# Mutating a minibinder against a DUF1828 domain-containing protein

The starting design was a 64-residue minibinder that met its target, a DUF1828 domain-containing protein, with an N-terminal loop and two helices.

Target sequence: MASNLCMVGNIEHLLVSYHKWLEEKTTWKQLKDWVEITTPYLDCHNDYIQIYLKQQGDSYILTDDSWTIDDLSQFSSLPDSAKWQRFLETTLNGFGVYKNNNAIYVETNQQNFALAKHNLIQAILAVNNFLITND

Starting binder sequence: LERINDEAVVLRRAIKPELYPLRYALIEASVARIRAAGGSEAEARRVTQAYRDIFRDIYAELDR

This is the structural model for those sequences.
Amino acid sequence: MASNLCMVGNIEHLLVSYHKWLEEKTTWKQLKDWVEITTPYLDCHNDYIQIYLKQQGDSYILTDDSWTIDDLSQFSSLPDSAKWQRFLETTLNGFGVYKNNNAIYVETNQQNFALAKHNLIQAILAVNNFLITND
Amino acid sequence: LERINDEAVVLRRAIKPELYPLRYALIEASVARIRAAGGSEAEARRVTQAYRDIFRDIYAELDR
């Protein structure tokens, strides 16, 4: 019988506590046509990342409603067009998410919702970091 | 994708950029005062986080 010895004796408890913290810190509010999901992930302003969920038939759409790009555009110009487009192509394709105008979004289903949400948040954070460092 | 036009979302997004310079100025002034008085970096971090938490609460009130 193979066993997984771990030098951190409470590793499983630590992982469970992180999962419970994520659950506790993730909240939602019904808007007119969308559910607003507030997450414990922080943007460059140290504000909670908020995303928006709508059901369309058997599918779900998750989006930042253009906040990420719009927010930083208020403080500085977007980066050089070529550099910006290369970054977007690499990053959004890497996370399997899309852009429409300034909205970052993904379409998913119930089975893949958790991964799609996870990848959308990663993409939002990547775009947020790029914009603050490449004004 | 159509922009979300819910009143609370639109208001919060109009107000956040106006409040960021104020929060940054308050944090900077408070941290500078702590350091000038010989305060620790841990104290400076606590004050920084307190201002961040206060401003998050302001945003939550705008959802009413």
């Amino acid at each position: 019988m193979a066993s997984n010895l771990c030098m951190v004796g409470n590793i499983e408890h630590l992982l469970v506590s992180y999962h419970k913290w994520l659950e506790e810190k993730t909240t939602w509010k019904q808007l007119k046509d969308w559910v607003e999901i507030t997450t414990p992930y922080l943007d460059c302003h140290n504000d909670y990342i908020q995303i928006y969920l709508k059901q369309q038939g058997d599918s779900y759409i998750l989006t930042d409603d253009s906040w990420t790009i719009d927010d930083l555009s208020q403080f500085s110009s977007l980066p050089d067009s070529a550099k910006w487009q290369r970054f977007l192509e690499t990053t959004l394709n890497g996370f399997g998410v899309y852009k429409n105008n300034n909205a970052i979004y993904v379409e998913t289903n119930q089975q893949n919702f958790a991964l799609a949400k996870h990848n959308l948040i990663q993409a939002i954070l990547a775009v947020n970091n790029f914009l603050i460092t490449n004004d | 994708l159509e922009r979300i036009n819910d009143e609370a979302v639109v208001l919060r997004r109009a107000i956040k950029p106006e409040l960021y310079p104020l929060r940054y100025a308050l944090i900077e002034a408070s941290v500078a005062r702590i350091r000038a008085a010989g305060g620790s970096e841990a104290e400076a971090r606590r004050v920084t986080q307190a201002y961040r938490d206060i401003f998050r609460d302001i945003y939550a009130e705008l959802d009413r």

All structures and outcomes described here were computed, and none was verified by measurement.

In the binder's loop, L1 lay against target T63 and Y105, R3 paired with target D65 and D70, and I4 rested on target W34, Y52 and D65. Along the first helix, R12, R13 and R23 formed salt bridges with target E36, D65 and D47, respectively, while Y20 touched target H45 and F75. The second helix brought R52, R56 and Y59 up to the target loop that includes N46, D47 and Y48.

Each variant was made from the best design so far, called the template, and compared with it. Mutations always refer to the binder.

## E7P

Versus the template, E7P was predicted to bind about equally well. Neither the glutamate nor the proline, near the start of the first helix, kept a steady contact with the target. Proline is often tolerated in a helix's first turn, which may explain the neutral result. The mutation was not kept.

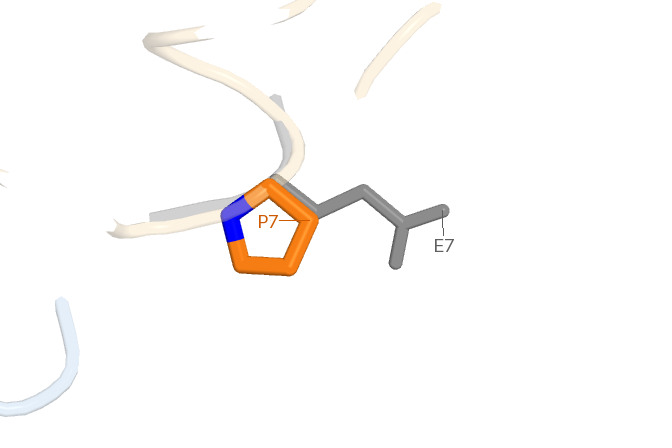
E7P, with the old side chain gray and the new one orange; target residues, blue in close-ups, are too distant to appear here. In every panel, a dashed line is a polar contact in that particular model; the text follows the consensus of the predictions, so the two can differ.

## R23S

One would expect the R23S variant to bind the target far more weakly than the template did. In the first helix, R23 had leaned on target H45, hydrogen-bonded to its backbone and paired with target D47. Serine has neither the reach nor the charge of arginine, but the variant could not be placed reliably on the target, so its contacts were unknown.

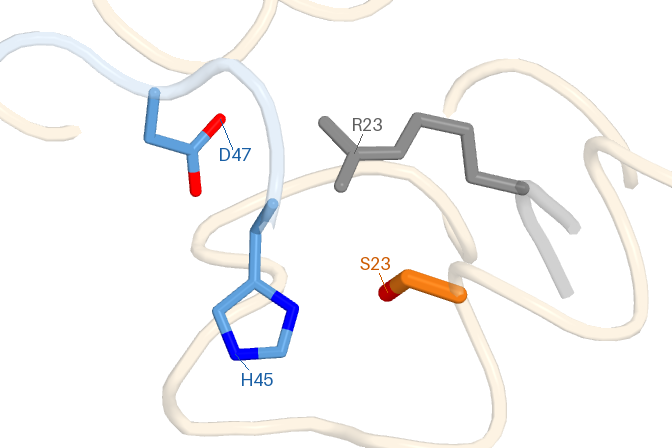
R23S laid onto the earlier design's pose, with target H45 and D47.

## Y59R

The binder with Y59R was predicted to underperform the template by a wide margin. Y59, in the second helix, had rested against target D47. An arginine might seem a natural partner for that aspartate, yet no dependable binding arrangement emerged. The aromatic ring may have supplied packing that a flexible, charged chain could not.

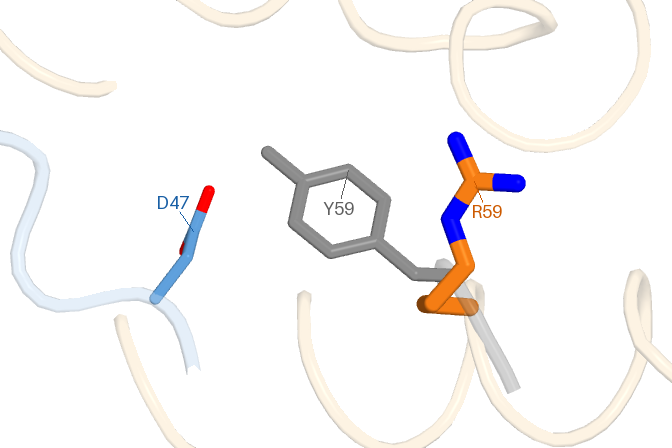
Y59R superimposed on the earlier design's pose, with target D47.

## R23M

Predicted binding by the R23M variant trailed far behind that of the template. Methionine preserves much of arginine's length, but it cannot form the salt bridge to target D47 or donate a side-chain hydrogen bond to the backbone of target H45. Those losses were a possible cause, although the variant's position was too uncertain to tell.

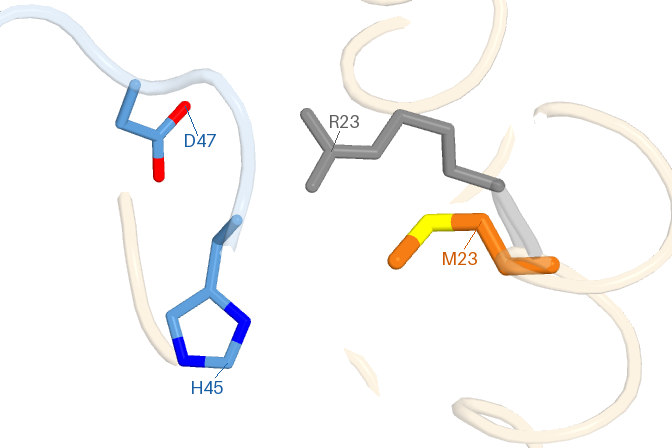
R23M, with target H45 and D47.

## R23N

Versus the template, R23N was computed to bind far worse. Asparagine can donate hydrogen bonds, but it is short and neutral, and again the binder found no well-defined placement. The serine, methionine and asparagine results suggested that the starting design, which remained the template, relied on R23 to engage target H45 and D47.

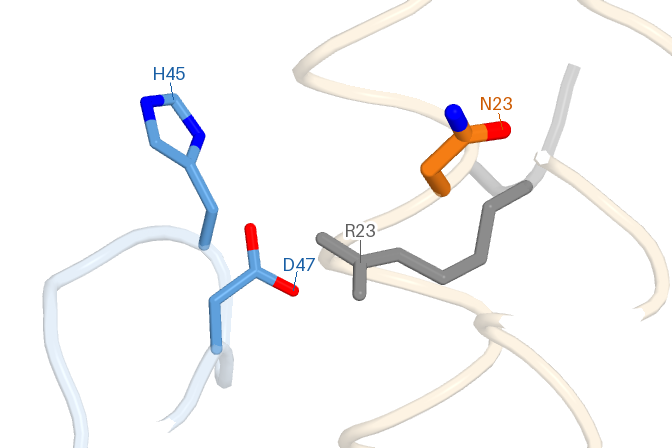
R23N, with target H45 and D47.

## P21K

One would expect the P21K variant to bind the target far more tightly than the template did. P21 had made no lasting contact from its place in the first helix, whereas K21 lay against target F75. The neighbouring binder residue Y20 gained packing against target W67 and D71, although binder R3 lost its bonds to target D65.

Lysine's methylene groups can cover an aromatic ring, and removing a proline restores a backbone hydrogen-bond donor to the helix. Either effect could have contributed, and this variant did not separate them. The P21K design became the template.

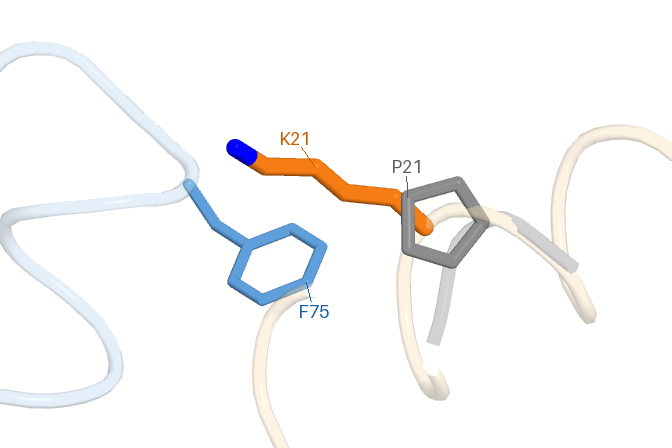
P21K, with target F75.

## R56I

The binder with R56I roughly matched the new template in predicted binding. From the second helix, R56 had spanned target L42, N46 and Y48, of which isoleucine reached only Y48. Binder D63 meanwhile gained a hydrogen bond to target Q50. The arginine's wider reach appeared dispensable, or was compensated elsewhere, and the template stayed as it was.

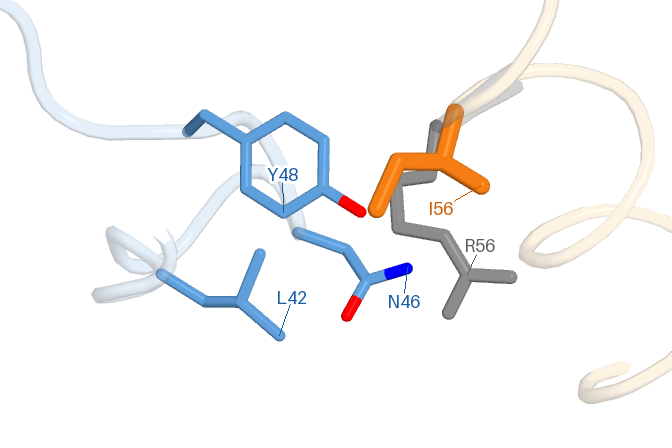
R56I, with target L42, N46 and Y48.

## Y20R

Modelled binding by the Y20R variant fell far short of that of the template. Y20 had nestled among target H45, D47, W67, D71 and F75, with a hydrogen bond to D47. Arginine still touched target H45 and formed salt bridges with target D43, D47 and D71, but it no longer met W67 or F75.

The site apparently valued an aromatic ring above charge pairing. Charged groups must shed water to pair, so new salt bridges need not repay lost packing.

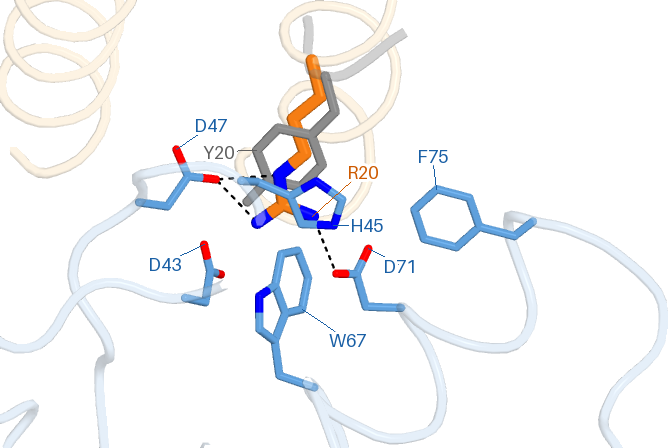
Y20R, with target D43, H45, D47, W67, D71 and F75.

## I4F

Versus the template, I4F was predicted to bind worse. Phenylalanine kept the isoleucine's contacts with target W34, Y52 and D65 and also reached target L31. However, the hydrogen bond from this residue's backbone to target D65 disappeared, as did the packing of binder R3 against target S66. The larger ring may have nudged the binder's loop out of position.

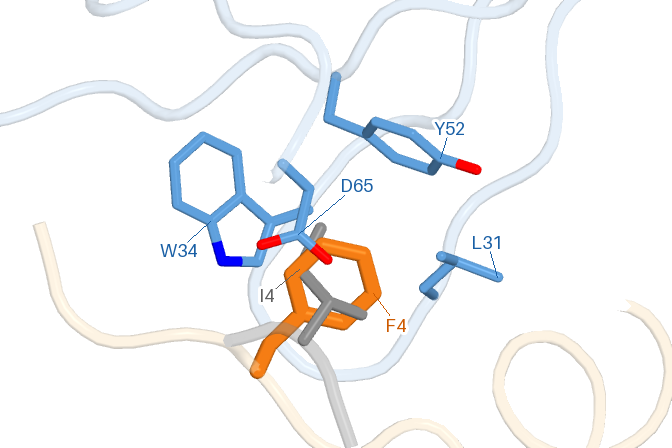
I4F, with target L31, W34, Y52 and D65.

## R3K

One would expect the R3K variant to bind the target about as tightly as the template did. At this loop position, lysine preserved the salt bridge to target D70 but gave up the arginine's hydrogen bond and packing with target S66. A positive charge seemed sufficient, though no neutral residue was tried to show that it was necessary. R3 was retained.

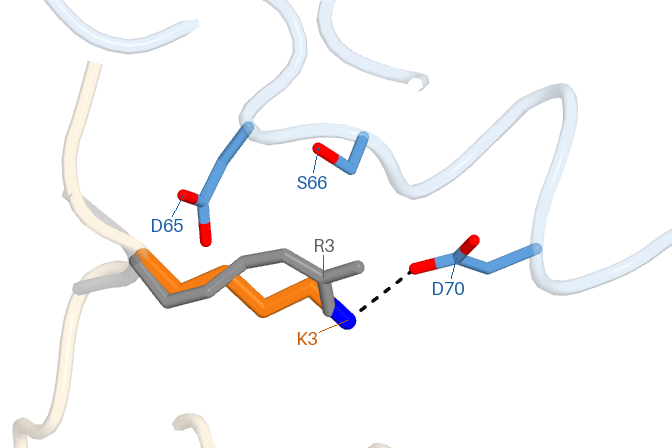
R3K, with target D65, S66 and D70.

## R52L

The binder with R52L was computed to be about level with the template. In the second helix, R52 had touched target N46 and hydrogen-bonded to it through the binder's backbone. Leucine kept only the packing, while binder R56 picked up a hydrogen bond to the same asparagine. Charge at binder position 52 appeared unnecessary, but the mutation was not carried forward.

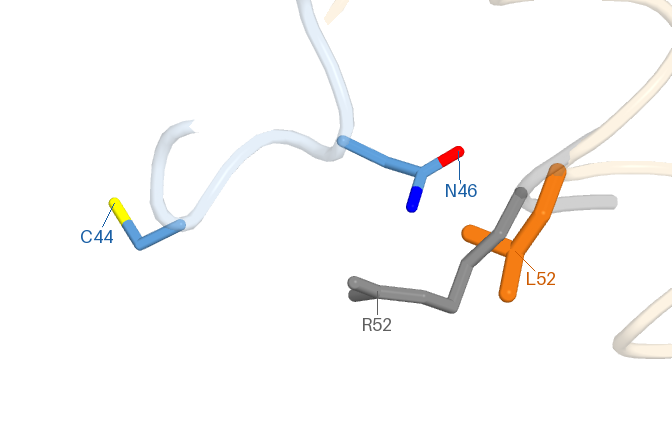
R52L, with target C44 and N46.

## R12Y

Predicted binding by the R12Y variant lagged far behind that of the template. In the first helix, R12 had paired with target E36 while lying near the like charge of target K29. Tyrosine removed that repulsion and hydrogen-bonded to target E36, Q50 and Y52. The outcome suggested that these neutral bonds were a poor replacement for the salt bridge, although the ring's shape may also have mattered.

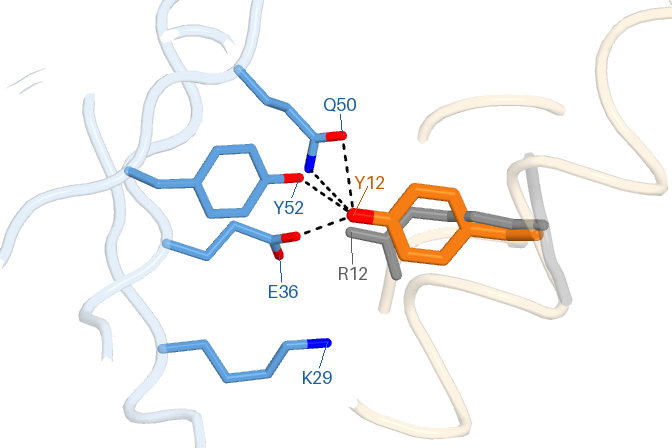
R12Y, with target K29, E36, Q50 and Y52.

## D6F

Versus the template, D6F was expected to bind worse. Both the aspartate and the phenylalanine at this loop position lay against target L31, so the contacts did not explain the decline. An aspartate just ahead of a helix often stabilizes its first turn, and such a role within the binder was one possibility.

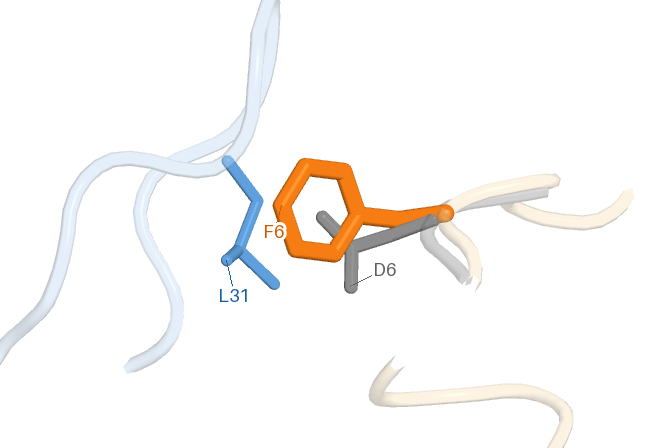
D6F, with target L31.

## R13M

One would expect the R13M variant to bind the target more weakly than the template did. From the first helix, R13 had engaged target D65 through a salt bridge, packing and a hydrogen bond to its backbone. It had also hydrogen-bonded to target Y52 and lain along target W67. Methionine kept only the tryptophan contact, which implied that arginine's charged head contributed beyond its hydrocarbon stem.

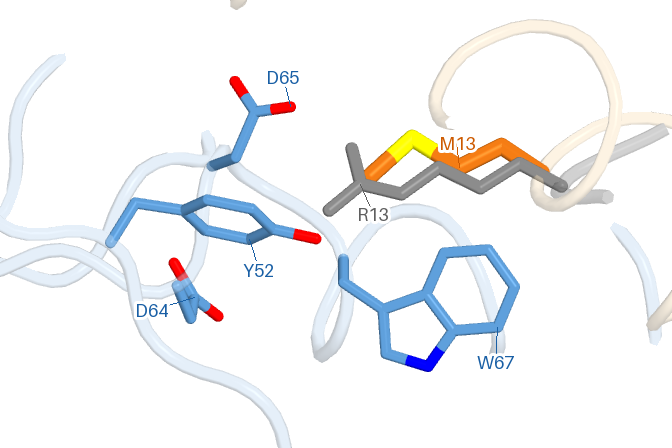
R13M, with target Y52, D64, D65 and W67.

## R13V

The binder with R13V was predicted to underperform the template. Valine likewise touched only target W67, and in the binder's loop L1 lost its hold on target N100 and Y105. Since a long and a short nonpolar residue both fell behind, the missing polar bonds to target D65 and Y52 were the likeliest shared cause.

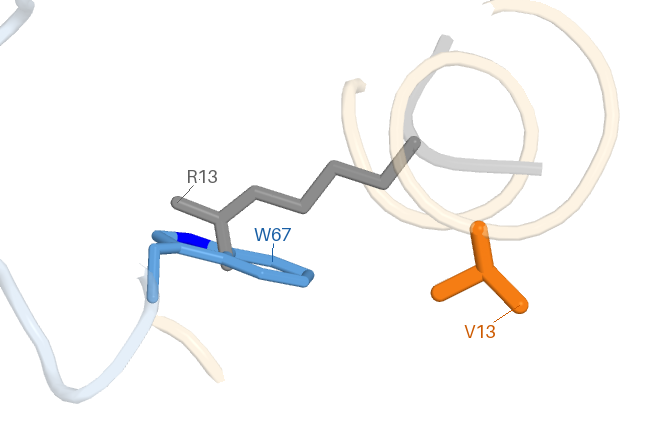
R13V, with the old binder laid onto the new pose and target W67 shown.

## R23M

Predicted binding by the R23M variant surpassed that of the template, which now carried K21. In this template, R23 touched target H45 and hydrogen-bonded to its backbone, but no longer paired with target D47. Methionine kept the histidine contact, and binder R52 gained a hydrogen bond to the backbone of target C44.

The same mutation had been strongly unfavorable in the starting design. Plausibly, P21K had left position 23 with mainly a packing role, which methionine could fill without the cost of partly burying a charge. A mutation's effect can thus reverse after a nearby change. R23M joined P21K in the template.

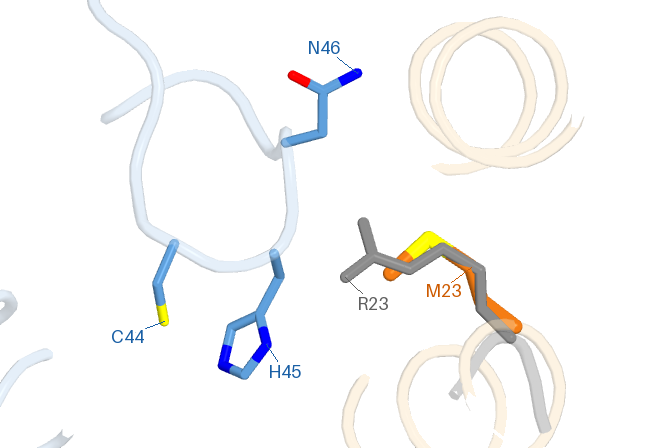
R23M, with target C44, H45 and N46.

## I4R

Versus the template, I4R was computed to bind worse. Isoleucine had sat against target W34, Y52 and D65, with its backbone hydrogen-bonded to that aspartate, whereas arginine made no persistent contact at all. Despite the nearby acid, this largely aromatic patch seemed to suit a compact hydrophobic residue, in keeping with the I4F result.

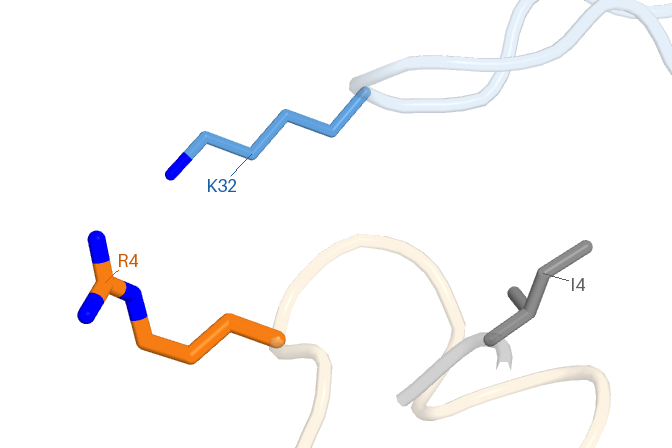
I4R, with the old binder superimposed on the new pose and target K32 shown.

## D63P

One would expect the D63P variant to bind the target far more weakly than the template did. At the end of the second helix, the backbone of D63 had hydrogen-bonded to target K29, while its side chain lay near the like charge of target D47. Proline kept no stable contact. Binder K16 gained salt bridges to target D43 and D71, but binder R13 lost its hydrogen bond to target Y52 and its packing against target D65. Proline may have distorted the helix end and shifted the binder, outweighing any relief of repulsion.

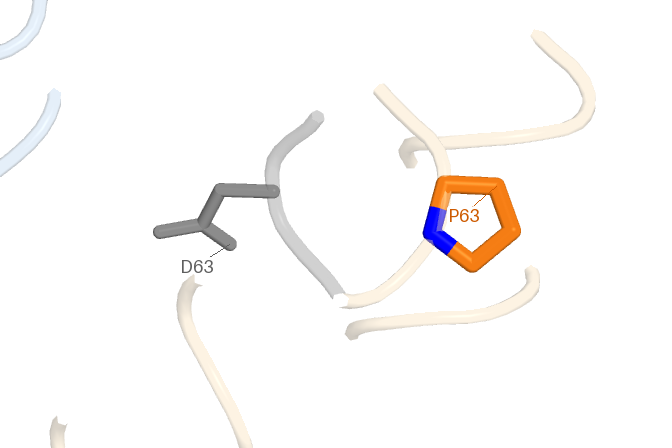
D63P, with the old binder laid onto the new pose and no target residue near enough to draw.

## The final design: P21K and R23M

The best design carried P21K and R23M. It was predicted to bind far better than the starting design, and its interface was modelled with confidence.

Final binder sequence: LERINDEAVVLRRAIKPELYKLMYALIEASVARIRAAGGSEAEARRVTQAYRDIFRDIYAELDR

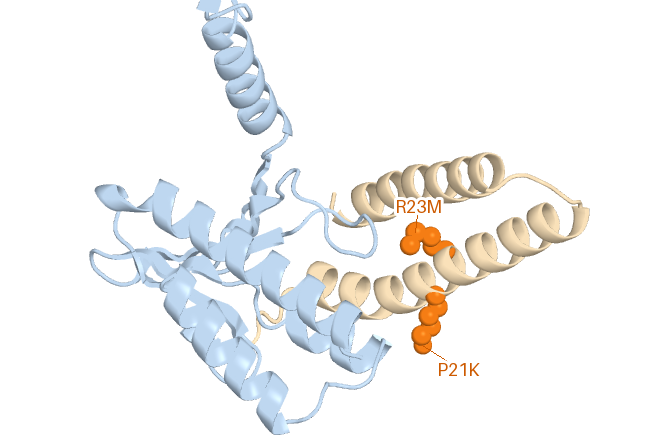
The whole final complex, with the target pale blue, the binder pale orange and the changed side chains, K21 and M23, as orange spheres.

## What this target wants from a binder

The predictions favored a first helix that combined charge pairing with packing. Arginines at binder positions 12 and 13 suited target E36 and D65, and tyrosine at 20 suited the site formed by target H45, D47, W67 and F75. Lysine was preferred to proline at 21, beside target F75. Methionine at 23, against target H45, was favored only once K21 was present.

Elsewhere in the binder, the predictions favored a compact hydrophobic isoleucine at 4 against target W34 and Y52, aspartate over phenylalanine at 6, tyrosine over arginine at 59, and a backbone at 63 able to hydrogen-bond to target K29. Binder positions 3, 7, 52 and 56 each tolerated the one substitution tried.

The predictions argued against stripping the arginines from binder positions 12 and 13, placing a bulkier or charged residue at 4, introducing proline at 63, and trading the aromatic packing at 20 for salt bridges, even with acidic target residues within reach.